Reshaping a nanobody against a ParB/Sulfiredoxin domain

The surface covered by this nanobody was a patchwork of helices and loops on a ParB/Sulfiredoxin domain-containing protein from a Rhodospirillaceae bacterium. The starting design reached it with all three of its binding loops, CDR1, CDR2 and CDR3.

Target sequence, possibly one domain of the full protein: MSIKILRRPIKELIAECGLFHYPLWLTTDRPMISSDIHWALKTNFYLAPNDTRDPNLYMSAQSHAARVAWLIKFVDLAKVTITITDKKIVDGNHRMAACIYSEMEHINCVHLGSV

Starting nanobody: QVQLVESGGGLVQAGDSLRLSCAASGRTSGIRAMAWFRQAPGKEREFVAAIRLKLELTYYADSVRGRFTISKDNAKNTVNLRMNSLKSEDTAIYYCAASEIPPGYEYYDGLEYAYWGQGTQVTVSS

In silico complex, binder last:
């Protein structure tokens, strides 16, 4: 089965998926906010994918923001892809947060699901 | 280095509509979001509405949702607040605010806004 990548407006996805603020990770100490991302970028506090300090291990808003800052700094956000099923992001929450913070107009999506 | 000027306040009757405008001038190229706050006598300043300027994503306090609309004019550094079905509890000084950081959860927190206007009085008589 070939994977179909759709380039979609972020404003549309925010409404469809109910993303009126950054994703809420279930095991975080508090919700991540824009100031956390701003601070991470200003101080070069980055957390690369597969870092041993992985955010799932540390469970802080600042660690999530460091992952988002890494994506903003080192990844071409025009080329990232997220996965959506049943109007929910099931993969790529940090990538979506990076695109929201950076005010990207579109993002690449893979839609999975029964319909 | 950014100046915000509110206009459009006044005295109206309950049930009326009113439109506030906020014009930004100066070094506005870094402004990412604008908001309205209000403060009634003897009360703390409270969030009313916010807009992220590029994507035009909007946020509202529960007390005004469905009655107030924040929007951006085509002159990209001006935002408006259309207030319909006004109530006496909407009486307040309305302040325009602006931020160089696009808000997330903090859109309601005045500390996240670096620039403020002088305010415009809205009075709703019953």
């Amino acid at each position: 089965m070939s994977i179909k990548i759709l380039r979609r407006p972020i404003k549309e996805l925010i409404a469809e998926c109910g993303l009126f603020h950054y994703p809420l990770w279930l095991t975080t100490d508090r919700p991540m906010i824009s100031s956390d991302i701003h601070w991470a970028l200003k101080t070069n506090f980055y957390l690369a994918p597969n870092d041993t300090r992985d955010p799932n291990l540390y469970m802080s808003a600042q660690s999530h923001a460091a992952r988002v800052a890494w994506l903003i700094k080192f990844v071409d956000l025009a080329k990232v892809t997220i996965t959506i099923t049943d109007k929910k992001i099931v993969d790529g929450n940090h990538r979506m947060a990076a695109c929201i913070y950076s005010e990207m107009e579109h993002i690449n999506c893979v839609h999975l699901g029964s319909v | 280095q950014v100046q915000l000027v509110e206009s459009g306040g006044g005295l109206v009757q309950a049930g009326d509509s009113l439109r506030l405008s906020c014009a930004a001038s100066g070094r506005t190229s870094g402004i990412r979001a604008m908001a309205w706050f209000r403060q009634a006598p003897g009360k703390e300043r409270e969030f009313v509405a916010a807009i992220r300027l590029k994507l035009e994503l909007t946020y509202y306090a529960d007390s005004v949702r469905g009655r107030f609309t924040i929007s951006k004019d085509n002159a990209k550094n001006t935002v408006n607040l259309r207030m319909n079905s006004l109530k006496s509890e909407d009486t307040a000084i309305y302040y325009c605010a602006a931020s160089e950081i696009p808000p997330g959860y903090e859109y309601y927190d005045g500390l996240e806004y670096a620039y403020w206007g002088q305010g415009t009085q809205v009075t709703v008589s019953s």

At the outset, CDR1 and CDR2 gathered around the target's Glu103, while CDR3 lay across the target's Ser34 and its neighbours. Residues are numbered sequentially along each chain, without an antibody numbering scheme. Each trial made one substitution in the current lead, the best design up to that point. All structures were predicted, and effects on binding were computed from their interfaces rather than measured.

Trial 1. Changing arginine 52 to leucine in CDR2 gave a poorer predicted binder. The arginine had rested against the target's Ile100 and hydrogen-bonded to its backbone. A leucine side chain cannot make that bond, which may explain the loss, although the variant could not be placed reliably on the target. The starting design stayed.

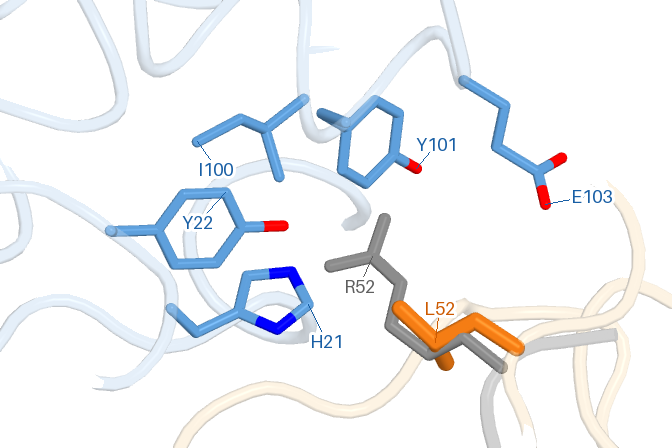
Arginine 52 to leucine, with the old side chain in gray, the new one in orange, and target residues including Ile100, Tyr101 and Glu103 in blue. Each close-up shows one of several predicted models, with close polar atoms joined by dashes; the text follows the consensus of the predictions, so the two can differ.

Trial 2. The substitution of proline 102 to histidine in CDR3 was predicted to be damaging and was dropped. Proline had packed against the target's Tyr101 while its backbone hydrogen-bonded to the target's Ser34. The histidine's position was uncertain, but losing proline's rigid ring may have loosened the loop.

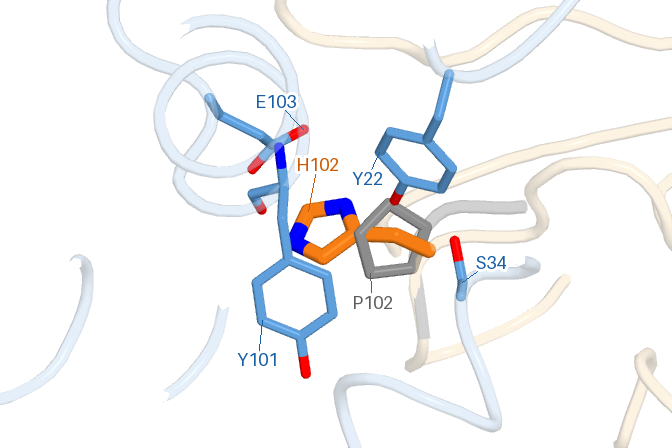
Proline 102 to histidine, beside the target's Tyr22, Ser34, Tyr101 and Glu103.

Trial 3. Predicted affinity was higher after changing tyrosine 105 to phenylalanine in CDR3. Tyrosine had touched the target's His21, Leu24, Pro31 and Ile33 and hydrogen-bonded to the backbone of Tyr22. Phenylalanine sat instead among the target's Ile14, Leu19, Phe20, His21, Tyr22 and Ile100. Removing the hydroxyl probably let the ring settle into this largely hydrophobic pocket, where a polar group would be costly to bury. This became the current lead.

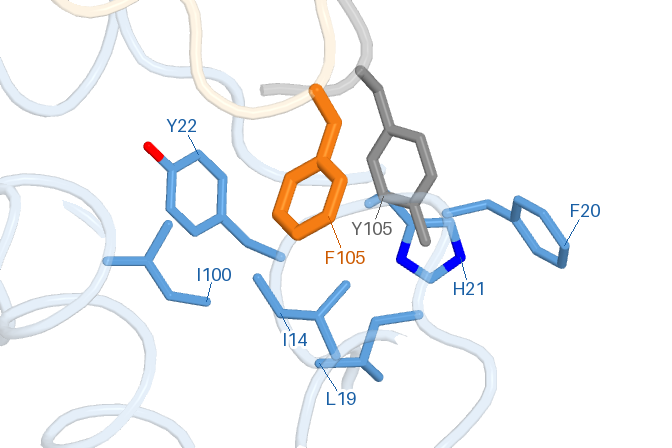
Tyrosine 105 to phenylalanine, with the old binder laid onto the new pose, among the target's Ile14, Leu19, Phe20, His21, Tyr22 and Ile100.

Trial 4. Changing proline 102 to valine had a negative predicted effect, so proline stayed. In the current lead it lay against the target's Glu103 as well as Tyr101, and kept its backbone bond to Ser34. Valine gave no dependable pose. Since it is also small and nonpolar, proline's particular shape may have been what mattered.

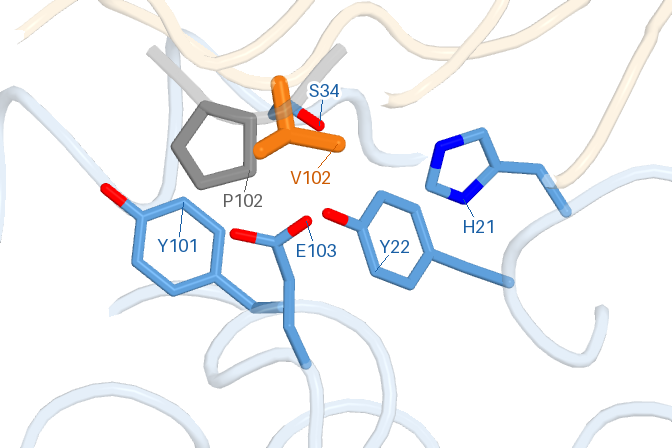
Proline 102 to valine, near target residues including Ser34, Tyr101 and Glu103.

Trial 5. The substitution of arginine 52 to histidine was predicted to be tolerated, with about the same result as the current lead. Arginine by now formed a salt bridge with the target's Glu103 alongside its bond to the Ile100 backbone. Histidine instead leaned on Glu103 and hydrogen-bonded to it, apparently an even trade. Arginine was retained.

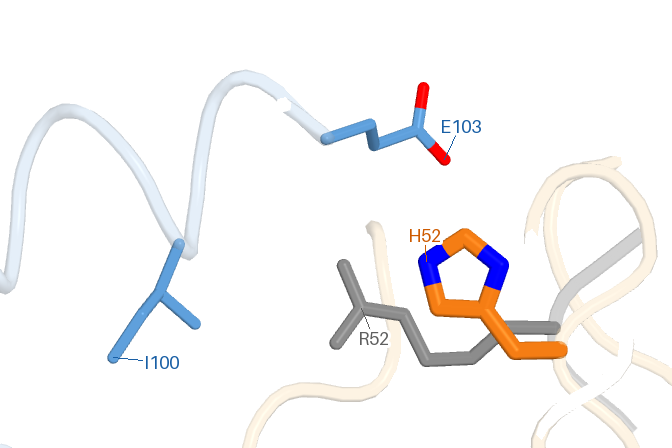
Arginine 52 to histidine, with the target's Ile100 and Glu103.

Trial 6. Changing phenylalanine 105 to leucine made the nanobody less likely to bind, by the model, and was not kept. The ring had reached from the target's Leu19–Tyr22 loop to Ile14 and Ile100. Leucine's contacts could not be established, but a smaller side chain without a flat face would plausibly fill that space less well.

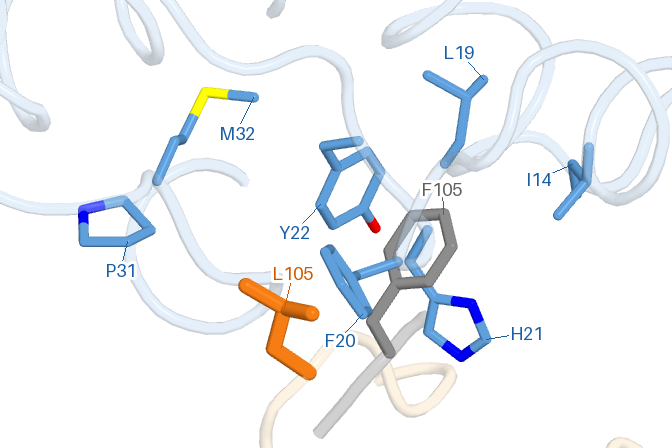
Phenylalanine 105 to leucine, among target residues including Ile14, Leu19, Phe20 and Tyr22.

Trial 7. Predicted affinity was lower after changing isoleucine 101 to serine in CDR3. Isoleucine had covered Ser34 and His38 on a target helix. The variant had no trustworthy pose, though short, polar serine probably could not supply the same packing surface. Isoleucine remained.

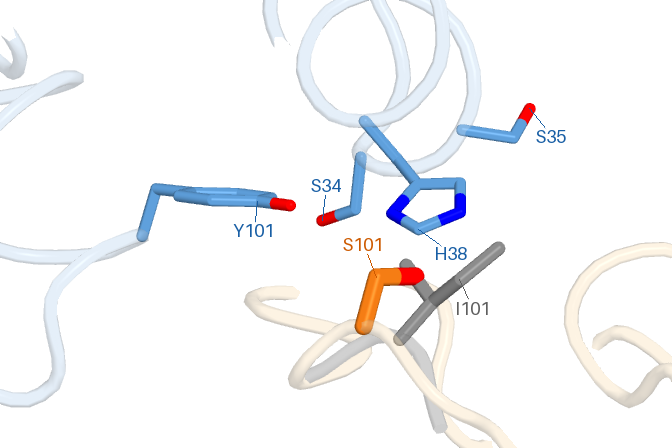
Isoleucine 101 to serine, beside the target's Ser34, Ser35, His38 and Tyr101.

Trial 8. The substitution of phenylalanine 105 to tryptophan produced a poorer predicted binder and was set aside. Phenylalanine's fit between the target's loop and helices gave way to an uncertain placement. Tryptophan may have been too bulky, which together with the leucine and tyrosine results suggested a pocket selective for size, shape and polarity.

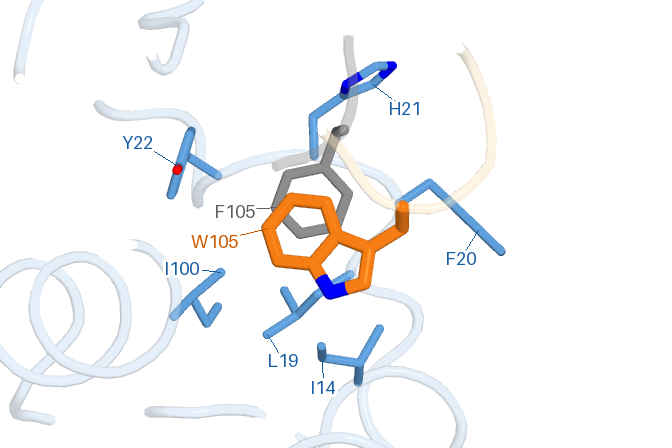
Phenylalanine 105 to tryptophan, among target residues including Ile14, Phe20, Tyr22 and Ile100.

Trial 9. Changing proline 102 to histidine, this time with the binder's Phe105 in place, had a strongly negative predicted effect. Again no reliable arrangement replaced proline's contacts with the target's Ser34, Tyr101 and Glu103. The new packing nearby apparently could not compensate, and the current lead stood.

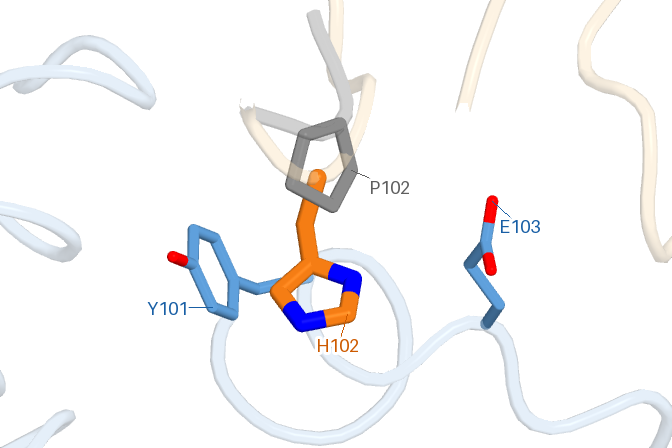
Proline 102 to histidine, with the target's Tyr101 and Glu103.

Trial 10. The substitution of glutamate 106 to glycine in CDR3 was predicted to be damaging and was discarded. Glutamate had rested on the target's Ile33 and hydrogen-bonded to both the backbone and side chain of Ser34. The variant's pose was unresolved, but glycine has no side chain to offer such contacts and may also have made the loop too flexible.

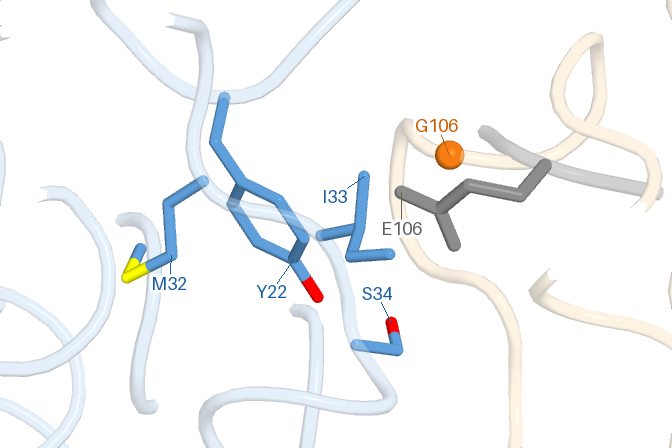
Glutamate 106 to glycine, near the target's Tyr22, Met32, Ile33 and Ser34.

Trial 11. Changing arginine 52 to lysine gave a better predicted binder, which became the current lead. Arginine's bond to the target's Ile100 and salt bridge with Glu103 disappeared, and lysine only grazed Glu103. It kept a positive charge near that acidic residue, but the contacts did not explain the gain.

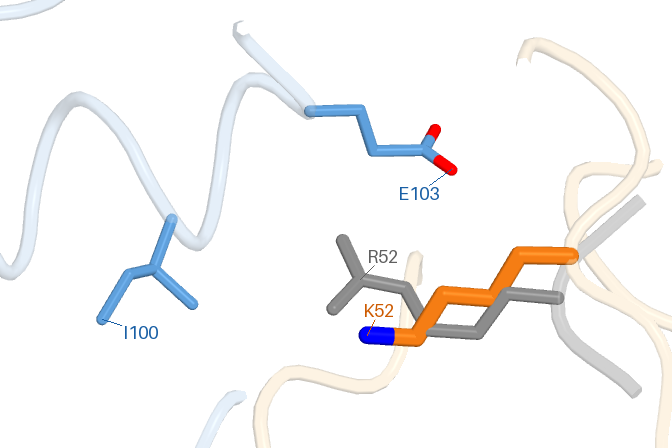
Arginine 52 to lysine, with the target's Ile100 and Glu103.

Trial 12. Predicted affinity was far lower after changing lysine 54 to tyrosine in CDR2, so lysine stayed. Both side chains packed against the target's Glu103, leaving no obvious cause in the contacts. Losing a positive charge beside that glutamate was one plausible reason.

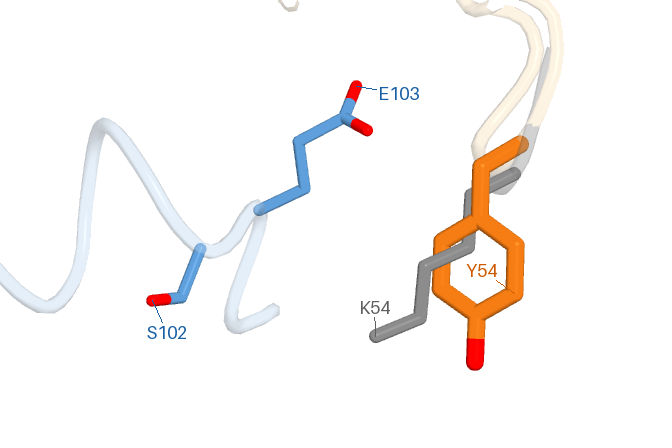
Lysine 54 to tyrosine, beside the target's Ser102 and Glu103.

Trial 13. The substitution of proline 103 to leucine in CDR3 was predicted to be highly advantageous and was carried forward. Both residues merely brushed the target's Ser34, and the binder's Glu112 lost its hydrogen bond to the target's Ser35. Direct contacts therefore did not account for the improvement. Releasing proline's backbone constraint may have helped the loop sit more comfortably.

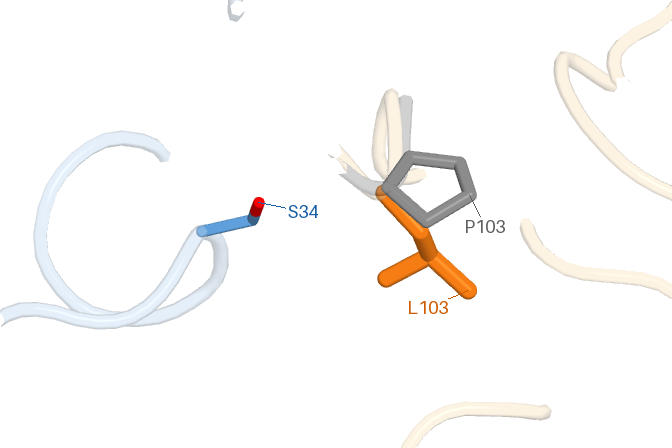
Proline 103 to leucine, next to the target's Ser34.

Trial 14. Changing alanine 33 to threonine in CDR1 left predicted affinity about the same. Neither residue touched the target consistently. Elsewhere, the binder's Lys52 gained packing against the target's Glu103, and its Lys54 gained a hydrogen bond to the backbone of the target's Ser102. Meanwhile, the binder's Pro102 lost its bond to Ser34 and its Phe105 lost touch with Ile14. These shifts may have cancelled out, and alanine was kept.

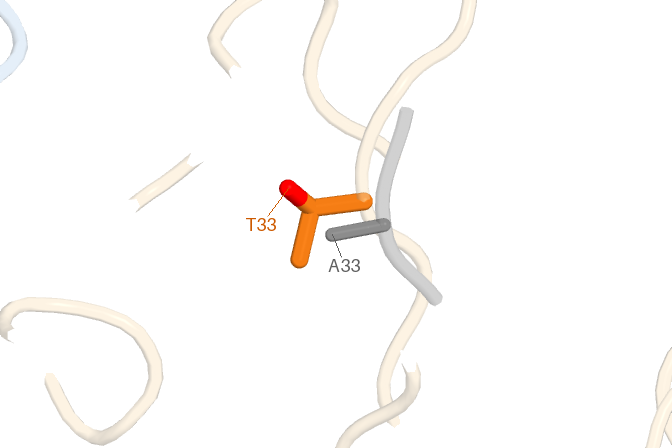
Alanine 33 to threonine, with no target residue close enough to be drawn.

Trial 15. Reverting lysine 52 to arginine made the design less likely to bind, by the model. Where lysine had hardly reached the target's Glu103, arginine packed against it and restored both the salt bridge and the bond to the Ile100 backbone. The binder's Leu55 also gained contact with Glu103, but its Pro102 lost the backbone bond to Ser34. Closer contact through CDR2 may have come at the expense of CDR3's fit. Lysine was retained.

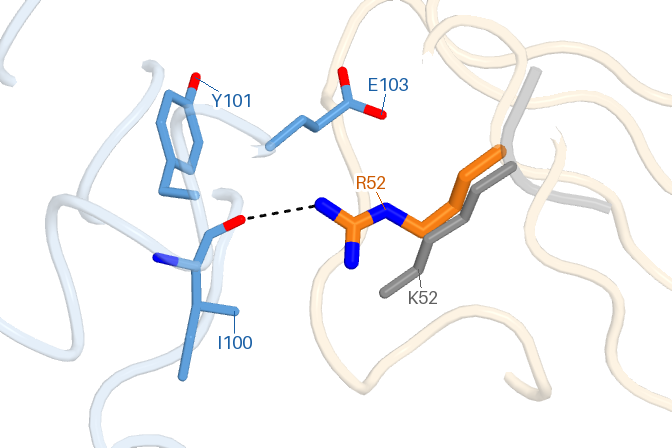
Lysine 52 to arginine, with the target's Ile100, Tyr101 and Glu103.

The best design carried three substitutions: tyrosine 105 to phenylalanine, arginine 52 to lysine and proline 103 to leucine. It was a far better predicted binder than the starting nanobody, and its interface was modelled with confidence.

Final nanobody: QVQLVESGGGLVQAGDSLRLSCAASGRTSGIRAMAWFRQAPGKEREFVAAIKLKLELTYYADSVRGRFTISKDNAKNTVNLRMNSLKSEDTAIYYCAASEIPLGFEYYDGLEYAYWGQGTQVTVSS

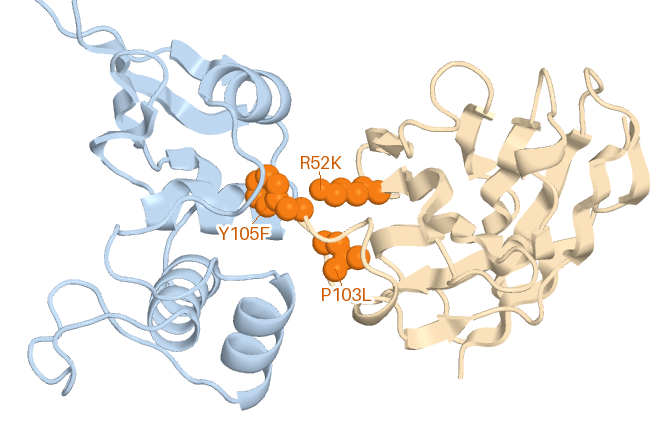
The whole final complex, with the target in pale blue, the binder in pale orange and the side chains that differ from the start as orange spheres.

The predictions favored an interface carried mainly by CDR3. Binder position 105 did best with phenylalanine, in the pocket formed by the target's Ile14, Leu19–Tyr22 loop and Ile100. Around the target's Ser34, the preferred binder had a hydrophobic isoleucine at 101, a rigid proline at 102 and a hydrogen-bonding glutamate at 106, with the untested Gly104 adding a backbone bond. At binder position 103, leucine was much preferred to proline despite making little contact.

Near the target's Glu103, the favored design kept positive charge: lysines at 52 and 54, and a salt bridge from the untested Arg32. The choices to avoid, by these predictions, were leucine at 52, tyrosine at 54, histidine or valine at 102, much smaller side chains at 101 or 106, and tyrosine, leucine or tryptophan at 105. Extra bonds alone were a poor guide, since arginine at 52 made more of them than lysine yet gave the poorer predicted binder.